The starting design was an antibody Fv modelled against a PRC-barrel domain-containing protein from Alphaproteobacteria, with both variable domains gathered around a hydrophobic target loop.

Target: MTTIATDETRSLIASDKVEGTAVFNRAGERLGTVSRFMVDKRSGKVDYAVLSFGGLFGLGRDHYPLPWNVLTYDTHRGGYVVDLDPKVLENAPRYAEEREPAFDERYGRELYTYYGIAWPY

Starting design: VH: QVQLVQSGAEVKKPGESLKISCKGSGYTFTNYYIGWVRQKPGKGLEWVGIIDIRDLGTRYSPSFQGLVTFSADKSSSTAYLQWSSLQASDTAIYYCARYPRGPGASYLDVWGQGTTVTVSS VL: QSVLTQPPSASGTPGQRVTISCSGGSSNIGSTDVNWYQQLPATAPKLLIYNNNYRASGVSDRFSGSKSGTSASLAISGLQSVDEADYFCAAADKIRLVQLFGGGTKLTVL

Folding the sequences together gives this model.
Amino acid sequence: MTTIATDETRSLIASDKVEGTAVFNRAGERLGTVSRFMVDKRSGKVDYAVLSFGGLFGLGRDHYPLPWNVLTYDTHRGGYVVDLDPKVLENAPRYAEEREPAFDERYGRELYTYYGIAWPY
Amino acid sequence: QVQLVQSGAEVKKPGESLKISCKGSGYTFTNYYIGWVRQKPGKGLEWVGIIDIRDLGTRYSPSFQGLVTFSADKSSSTAYLQWSSLQASDTAIYYCARYPRGPGASYLDVWGQGTTVTVSS
Amino acid sequence: QSVLTQPPSASGTPGQRVTISCSGGSSNIGSTDVNWYQQLPATAPKLLIYNNNYRASGVSDRFSGSKSGTSASLAISGLQSVDEADYFCAAADKIRLVQLFGGGTKLTVL
Repeated sequence: MTTIATDETRSLIASDKVEGTAVFNRAGERLGTVSRFMVDKRSGKVDYAVLSFGGLFGLGRDHYPLPWNVLTYDTHRGGYVVDLDPKVLENAPRYAEEREPAFDERYGRELYTYYGIAWPY
Repeated sequence: QVQLVQSGAEVKKPGESLKISCKGSGYTFTNYYIGWVRQKPGKGLEWVGIIDIRDLGTRYSPSFQGLVTFSADKSSSTAYLQWSSLQASDTAIYYCARYPRGPGASYLDVWGQGTTVTVSS
Repeated sequence: QSVLTQPPSASGTPGQRVTISCSGGSSNIGSTDVNWYQQLPATAPKLLIYNNNYRASGVSDRFSGSKSGTSASLAISGLQSVDEADYFCAAADKIRLVQLFGGGTKLTVL
């Protein structure tokens, strides 16, 4: 195994290793994949990781913006773990691809409030 | 009661067009996908494809791509399967069935009674 | 066109336990959930087992499902004559973006 643990011992991860990465719950069930980051142009901070979740046979995918800090990378699984109650995801803010929100400050505050995380700005 | 009720049996000649229907009742039609499944006489189940009732996106099995068209009318809670030019090999029973939305929901929980399509000279 | 592999037939006597196997690959059974459908003679299929091992509403606890690796199994305990039917396994294929069905197993109760 040549890929164990090195990402966990570093403060950085390459952006191409995040996008398309599988996302799991704490029980190990696959929820979906990371679709993309929403990065603040000025600070360089990742404000959201957008999970591509649900959908069936390439249809009806919903996009779930998650605050970046609810994701933990697991080198053994080769993906992110979201430690959230399933009911939190069932009711989570989401959008269809053709109705992407503006990701303005109001949206970000409401989203972070839903997840119980202080808005960093 | 949750039901899918399909249109009646059809007897057609090769080259004719056909549109069969699948009407849902007892549930919110836009909260589900509709799948189409073919069963030739004495044979197993074949997936024809799926339509997302919310945004009307479609996915066809490669074996049926270009041969059939799915559509739906949200106001009448009805999905349709359509051929522009039937062939004798299209003779079969065609089922509609619904997929729930949600993570991991790749199962067909309610089935229509089937529409028998017979194509012969 | 890939299909999931099932034995074409199975049989048992009343009261016995019968299992029906379903074999696939890493892009389907190995990475997605398996569902089972029962088709009684001259009727539409109905959902029996979903997400590997959950029984659909109204399904007897005599039916159970399991999955290991790229294979799945449907077990029927306390076999009854009303269990005589065709049984189909199904799974999504995550790479091909299609629903796969097994070829079906005709269960005979002797």

Binder residues are marked VH or VL and numbered sequentially along each chain; unmarked residues belong to the target. The loop's Phe57 sat among VH Trp47, VH Ile50, VH Arg59, VH Tyr99, VL Ala92, VL Leu97 and VL Gln99, while VH Tyr33 covered Leu56 and Leu59. VH Pro103 rested against Phe53, and VH Arg54 formed a salt bridge with Asp62.

All structures and binding effects here were computed, and would need confirming by experiment. Each round began from the best design so far, called the reference.

## Round 1

VH Gly57→Trp/VH Ala105→Val was predicted to be harmful. The small originals had only grazed Leu59 and Leu56, respectively. Extra bulk may have crowded the loop, but the variant could not be placed reliably.

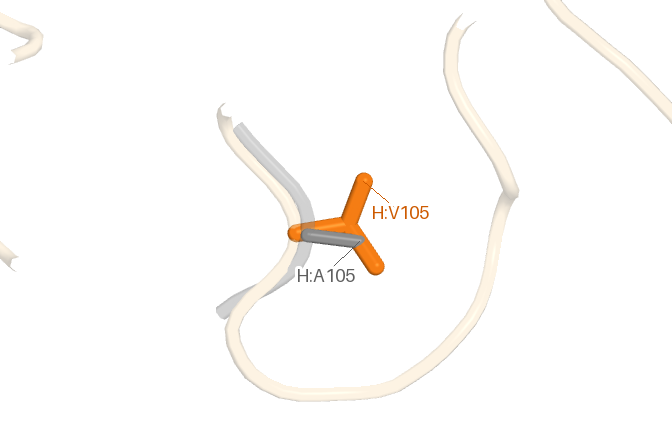
VH Ala105→Val on the earlier pose, old side chain gray and new orange, with no target residue (blue in other close-ups) near enough to draw. Each close-up shows one of several predicted models, with close polar atoms joined by dashes; some don't hold up in repeat predictions, and the text doesn't count them.

## Round 2

Computed binding went up with VL Asp33→Asn/VL Gln99→Glu, which became the reference. The aspartate had lacked a steady partner, whereas VL Asn33 hydrogen-bonded to Glu29. A neutral amide plausibly suited this acidic neighbour better, although the replacement at VL 99, which kept its Phe57 contact, may also have contributed.

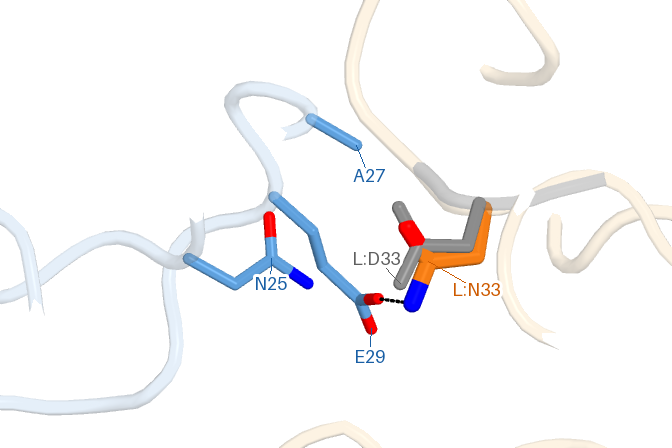
VL Asp33→Asn near Asn25, Ala27 and Glu29, with the old binder on the new pose.

## Round 3

VH Tyr99→Asn/VH Arg101→Gln gave a far poorer predicted binder. The tyrosine had lain against Leu56 and Phe57, and the arginine against Arg94. No dependable pose emerged, so the loss of aromatic packing was only a possible cause.

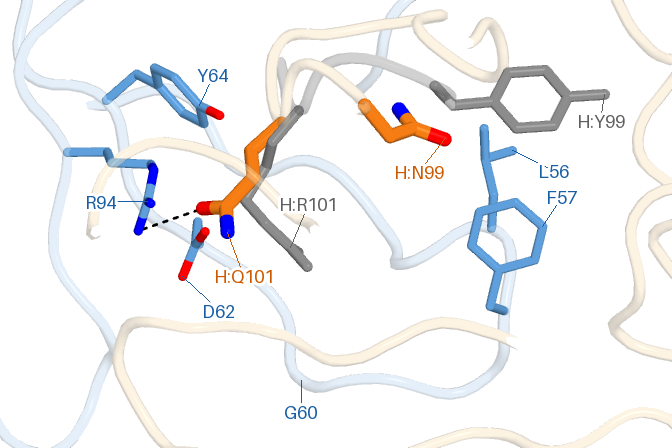
VH Tyr99→Asn/VH Arg101→Gln with Leu56, Phe57, Asp62, Tyr64 and Arg94.

## Round 4

VL Ala92→Pro/VL Lys94→Asp was predicted to be beneficial and was carried forward. Proline touched Phe57 as alanine had, and neither residue at VL 94 engaged the target steadily. Hydrogen bonds to the Leu56 and Arg61 backbones were lost, so the contacts did not explain the gain.

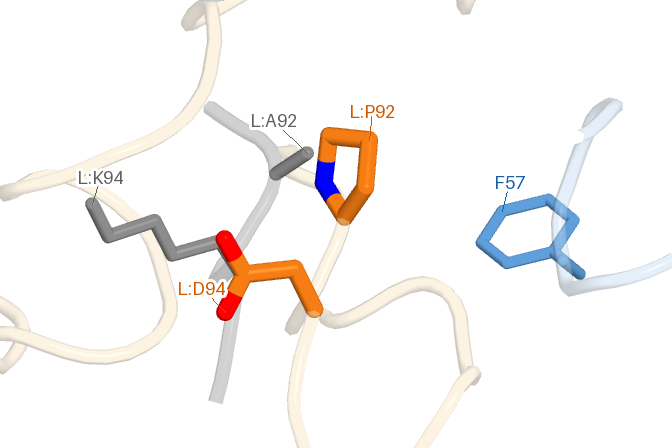
VL Ala92→Pro/VL Lys94→Asp with Phe57.

## Round 5

VH Pro103→Ile/VL Pro92→Val was superior by the score and became the reference. Isoleucine kept proline's contacts with Leu31, Phe53 and Tyr64 but gave up Leu89. Its backbone, which has an amide hydrogen that proline lacks, hydrogen-bonded to Tyr64. VL Val92 stayed against Phe57, and the bonds lost in round 4 returned. Either replacement could have been responsible.

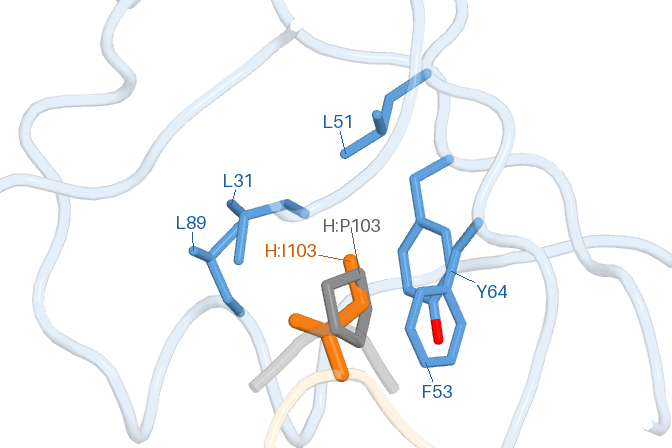
VH Pro103→Ile among Leu31, Leu51, Phe53, Tyr64 and Leu89.

## Round 6

With VH Ile103→Pro/VL Asn33→Asp, computed binding went down sharply. Proline retained hydrophobic packing but lost the backbone bond to Tyr64, while VL Asp33 set a negative charge beside Glu29. Repulsion there would agree with round 2, though its effect was not isolated.

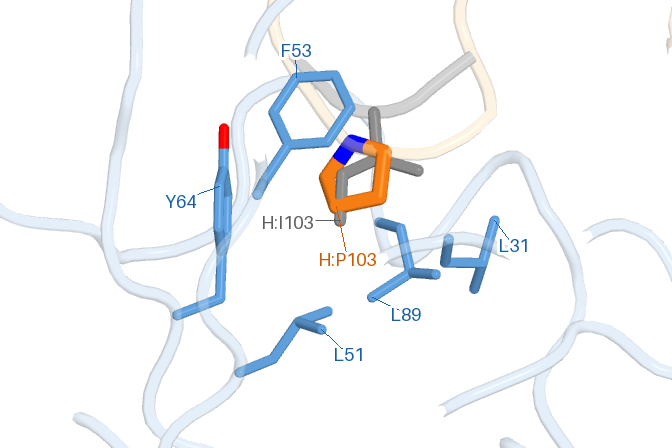
VH Ile103→Pro among Leu31, Leu51, Phe53, Tyr64 and Leu89.

## Round 7

VH Asp55→Gln/VL Tyr54→Phe/VL Glu99→Asp was predicted to be strongly deleterious. The originals had, in order, brushed Gly60, leaned on Lys87 and touched Phe57. The changes removed a charge, a hydroxyl and a methylene, but without a trustworthy pose it was unclear which mattered.

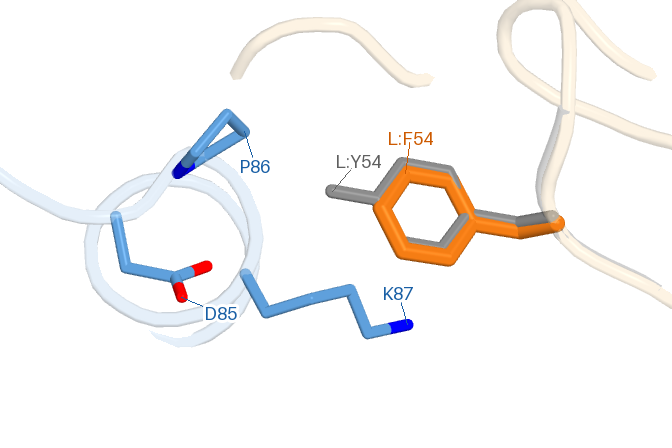
VL Tyr54→Phe on the earlier pose, beside Asp85, Pro86 and Lys87.

## Round 8

VH Ile103→Pro/VL Tyr54→Arg/VL Glu99→Gln was inferior by the score. Proline lost touch with Tyr64, VL Arg54 exchanged tyrosine's Lys87 contact for a salt bridge with Glu29, and VL Gln99 remained on Phe57. The binder shifted and lost hydrogen bonds to Leu56, Arg61 and Arg94, which perhaps outweighed its new contacts.

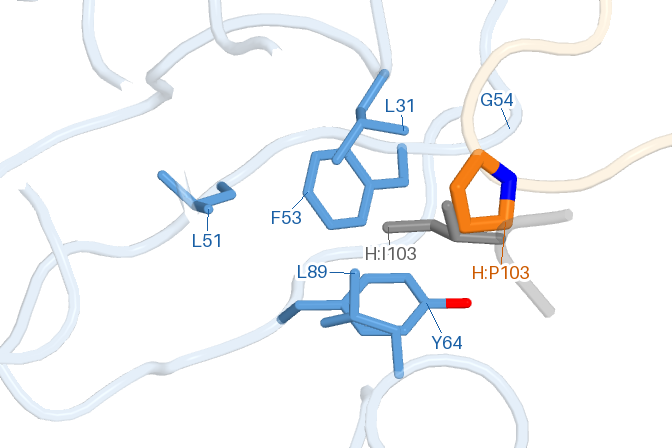
VH Ile103→Pro with Leu31, Leu51, Phe53, Gly54, Tyr64 and Leu89.

## Round 9

Computed binding went far down with VH Ile50→Ser/VH Asp52→Tyr/VH Arg101→Tyr. The smaller serine kept Phe57 but no longer reached Leu56. VH Tyr52 traded a hydrogen bond to the Gly60 backbone for packing against Leu59 and Gly60, and VH Tyr101 left Arg94 for Gly54, Gly60 and Asp62. The binder moved, suggesting that the redistributed bulk fitted the loop poorly.

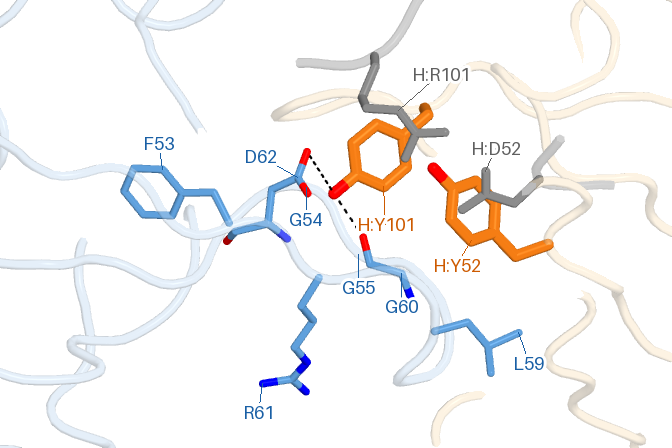
VH Asp52→Tyr/VH Arg101→Tyr near Gly54, Leu59, Gly60 and Asp62.

## Round 10

VH Ile103→Pro/VH Ala105→Ile/VH Tyr107→Lys gave a better predicted binder, and all three replacements were kept. VH Lys107 formed a salt bridge with Glu90, where tyrosine had offered a hydrogen bond and packing. VH Ile105 met Pro86, whereas alanine had touched Glu90. Proline lost the backbone bond to Tyr64 but added Leu51 and Leu89 to its hydrophobic partners.

The same proline had appeared in two losing variants, so its context seemed to matter. Better matching of charge and nonpolar surface around the target's Pro86 helix was a plausible source of the gain.

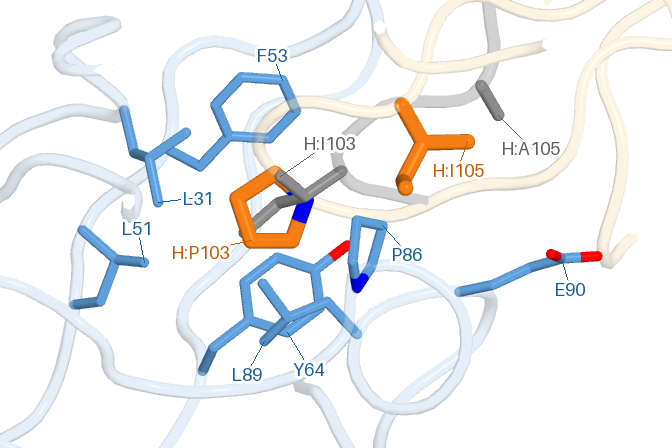
VH Ile103→Pro/VH Ala105→Ile with Leu31, Phe53, Tyr64, Pro86, Leu89 and Glu90.

## Round 11

VH Asn31→Lys/VL Asn33→Asp/VL Tyr54→Arg was predicted to be very harmful. VH Lys31 lost asparagine's faint contacts with Asn91 and Arg94, and VL Asp33 lost the hydrogen bond to Glu29. VL Arg54 paired with that glutamate instead, leaving Pro86, where the tyrosine had rested. The pose changed, and hydrogen bonds to Asn91 and Leu56 disappeared.

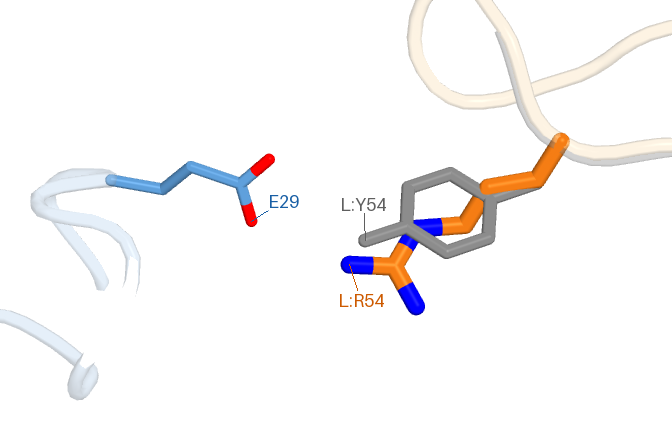
VL Tyr54→Arg beside Glu29, with the old binder on the new pose.

## Round 12

VH Lys107→Tyr/VL Tyr54→Arg was far inferior by the score. The Glu90 salt bridge vanished, and VH Tyr107 found no steady partner. VL Arg54 again left Pro86 for Glu29. Both replacements thus loosened contact with the same stretch of the target, which may have explained the drop.

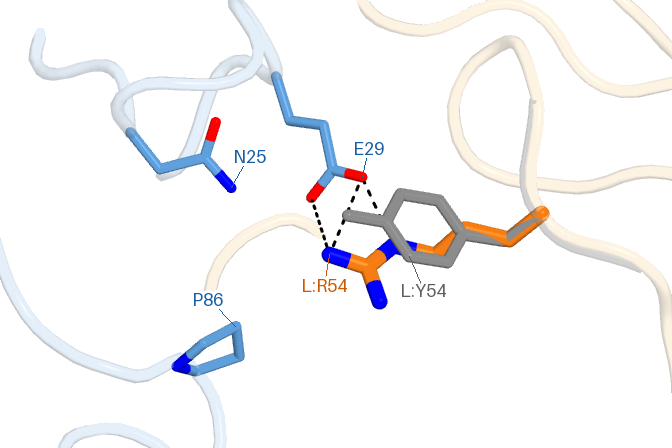
VL Tyr54→Arg near Asn25, Glu29 and Pro86, with the old binder on the new pose.

## Round 13

A much poorer predicted binder came from VL Tyr54→Arg/VL Glu99→Gln. Glutamine preserved the Phe57 contact, while arginine swapped Pro86 packing for the Glu29 salt bridge. The binder shifted, gaining hydrogen bonds to Arg30 and Leu31 and losing others to Asn91 and Leu56. This suggested that an attractive charge pair could draw the binder away from a better overall fit.

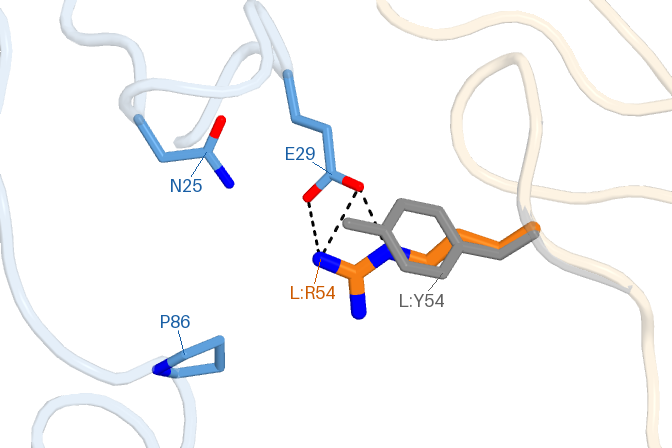
VL Tyr54→Arg with Asn25, Glu29 and Pro86, the old binder overlaid on the new pose.

## Round 14

VH Ser106→Leu/VL Tyr54→Arg was predicted to be highly deleterious. Leucine reached Leu56 and Phe57, where serine had only skimmed Leu56. However, arginine again exchanged Pro86 for Glu29, the binder moved, and VH Tyr33 lost its hold on Leu56. The recurring pattern implicated VL Arg54, although it was never tested alone.

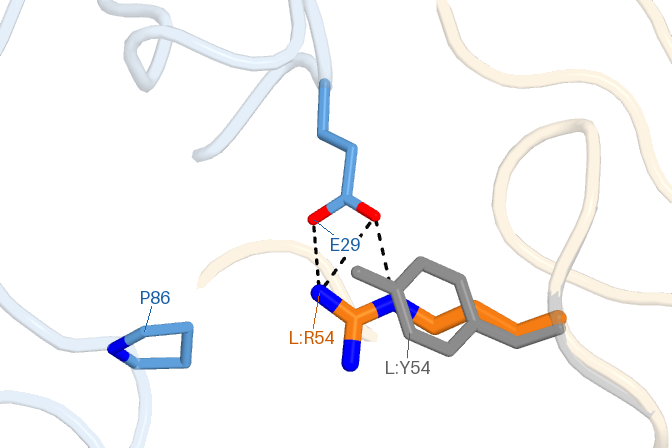
VL Tyr54→Arg with Glu29 and Pro86, the old binder overlaid on the new pose.

## Round 15

Computed binding went down with VH Gly104→Asn/VL Glu99→Gly. Asparagine replaced glycine's glancing contacts with packing against Leu31 and a hydrogen bond to the Arg30 backbone. VL Gly99, lacking a side chain, scarcely reached Phe57. VH Pro103 also lost Leu89 and VH Ile105 lost Pro86, so poorer packing in either region could have been the cause.

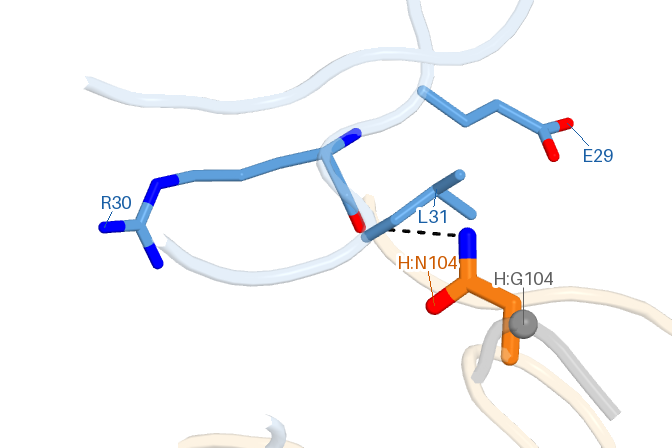
VH Gly104→Asn beside Glu29, Arg30 and Leu31.

## Round 16

VH Arg101→Thr/VH Gly104→Asn was predicted to be harmful. Threonine removed a positive charge near Arg94, kept the backbone bonds to Asn91 and added one from its side chain. VH Asn104 bonded to Glu29 and touched Leu31. Against these apparent gains, VH Tyr33 lost its bonds to the Leu56 and Leu59 backbones. VH Ile105 again lost Pro86, hinting that asparagine at VH 104 disturbed its neighbour.

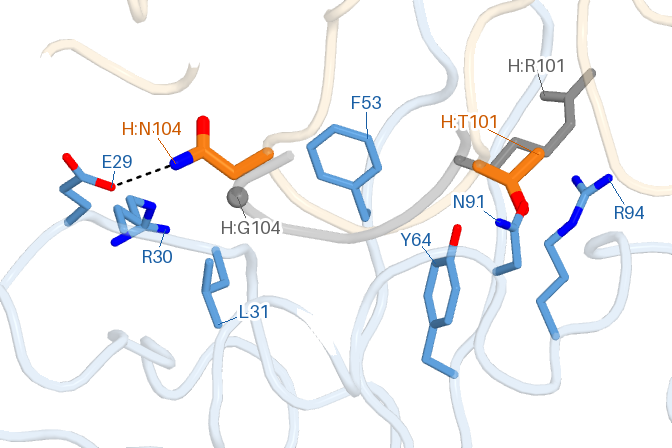
VH Arg101→Thr/VH Gly104→Asn with Glu29, Leu31, Asn91 and Arg94.

## Round 17

VH Asp52→Leu/VH Pro100→Lys was markedly inferior by the score. Leucine settled against Leu59, which aspartate had only brushed, and lysine kept the Glu90 contact while bonding to Asn91. Yet VH Tyr32 and the VH Arg101 backbone each lost a hydrogen bond to Asn91. Proline's rigidity may have helped to hold CDR-H3 in place.

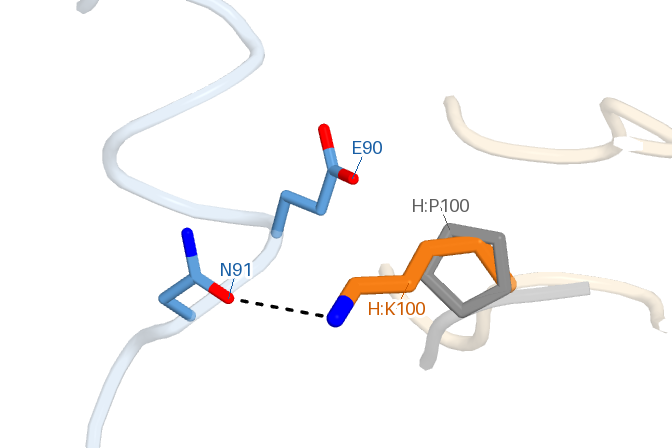
VH Pro100→Lys beside Glu90 and Asn91.

## The resulting design

The round 10 design was the best overall, and a far better predicted binder than the start. It carried VH Ala105→Ile/VH Tyr107→Lys and VL Asp33→Asn/VL Ala92→Val/VL Lys94→Asp/VL Gln99→Glu, and its interface was modelled with confidence.

Final design: VH: QVQLVQSGAEVKKPGESLKISCKGSGYTFTNYYIGWVRQKPGKGLEWVGIIDIRDLGTRYSPSFQGLVTFSADKSSSTAYLQWSSLQASDTAIYYCARYPRGPGISKLDVWGQGTTVTVSS VL: QSVLTQPPSASGTPGQRVTISCSGGSSNIGSTNVNWYQQLPATAPKLLIYNNNYRASGVSDRFSGSKSGTSASLAISGLQSVDEADYFCAAVDDIRLVELFGGGTKLTVL

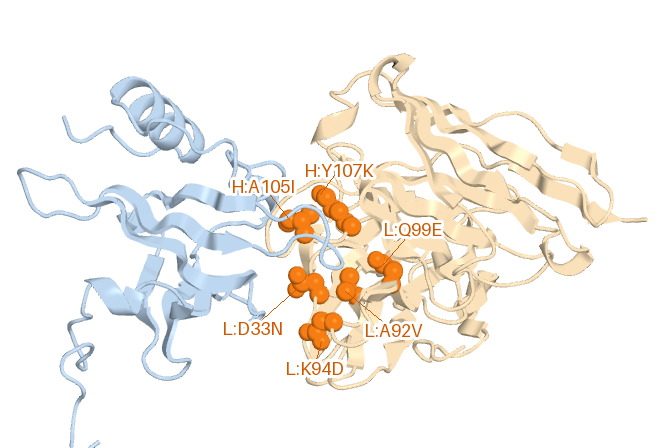
The final complex, with the target pale blue, the binder pale orange and side chains that differ from the start as orange spheres.

The predictions favored a largely aromatic and aliphatic cradle for Leu56, Phe57 and Leu59, built from VH Tyr33, VH Trp47, VH Ile50, VH Tyr99, VL Val92 and VL Leu97, and completed by the long side chains of VH Arg59 and VL Glu99. They also favored a nonpolar residue at VH 103 against Leu31, Phe53 and Tyr64, with VH Ile105 and VL Tyr54 against Pro86.

Around this packing, the preferred partners were complementary: neutral VL Asn33 for Glu29, positive VH Arg54 and VH Lys107 for Asp62 and Glu90, and hydrogen bonds from VH Tyr32 and the VH Arg101 backbone for Asn91.

Since replacements always came in groups, the warnings were inferences. The predictions disfavored variants with aspartate at VL 33, arginine at VL 54, smaller side chains at VH 50, VH 99 or VL 99, or the loss of VH Pro100 or VH Gly104, even when new contacts formed.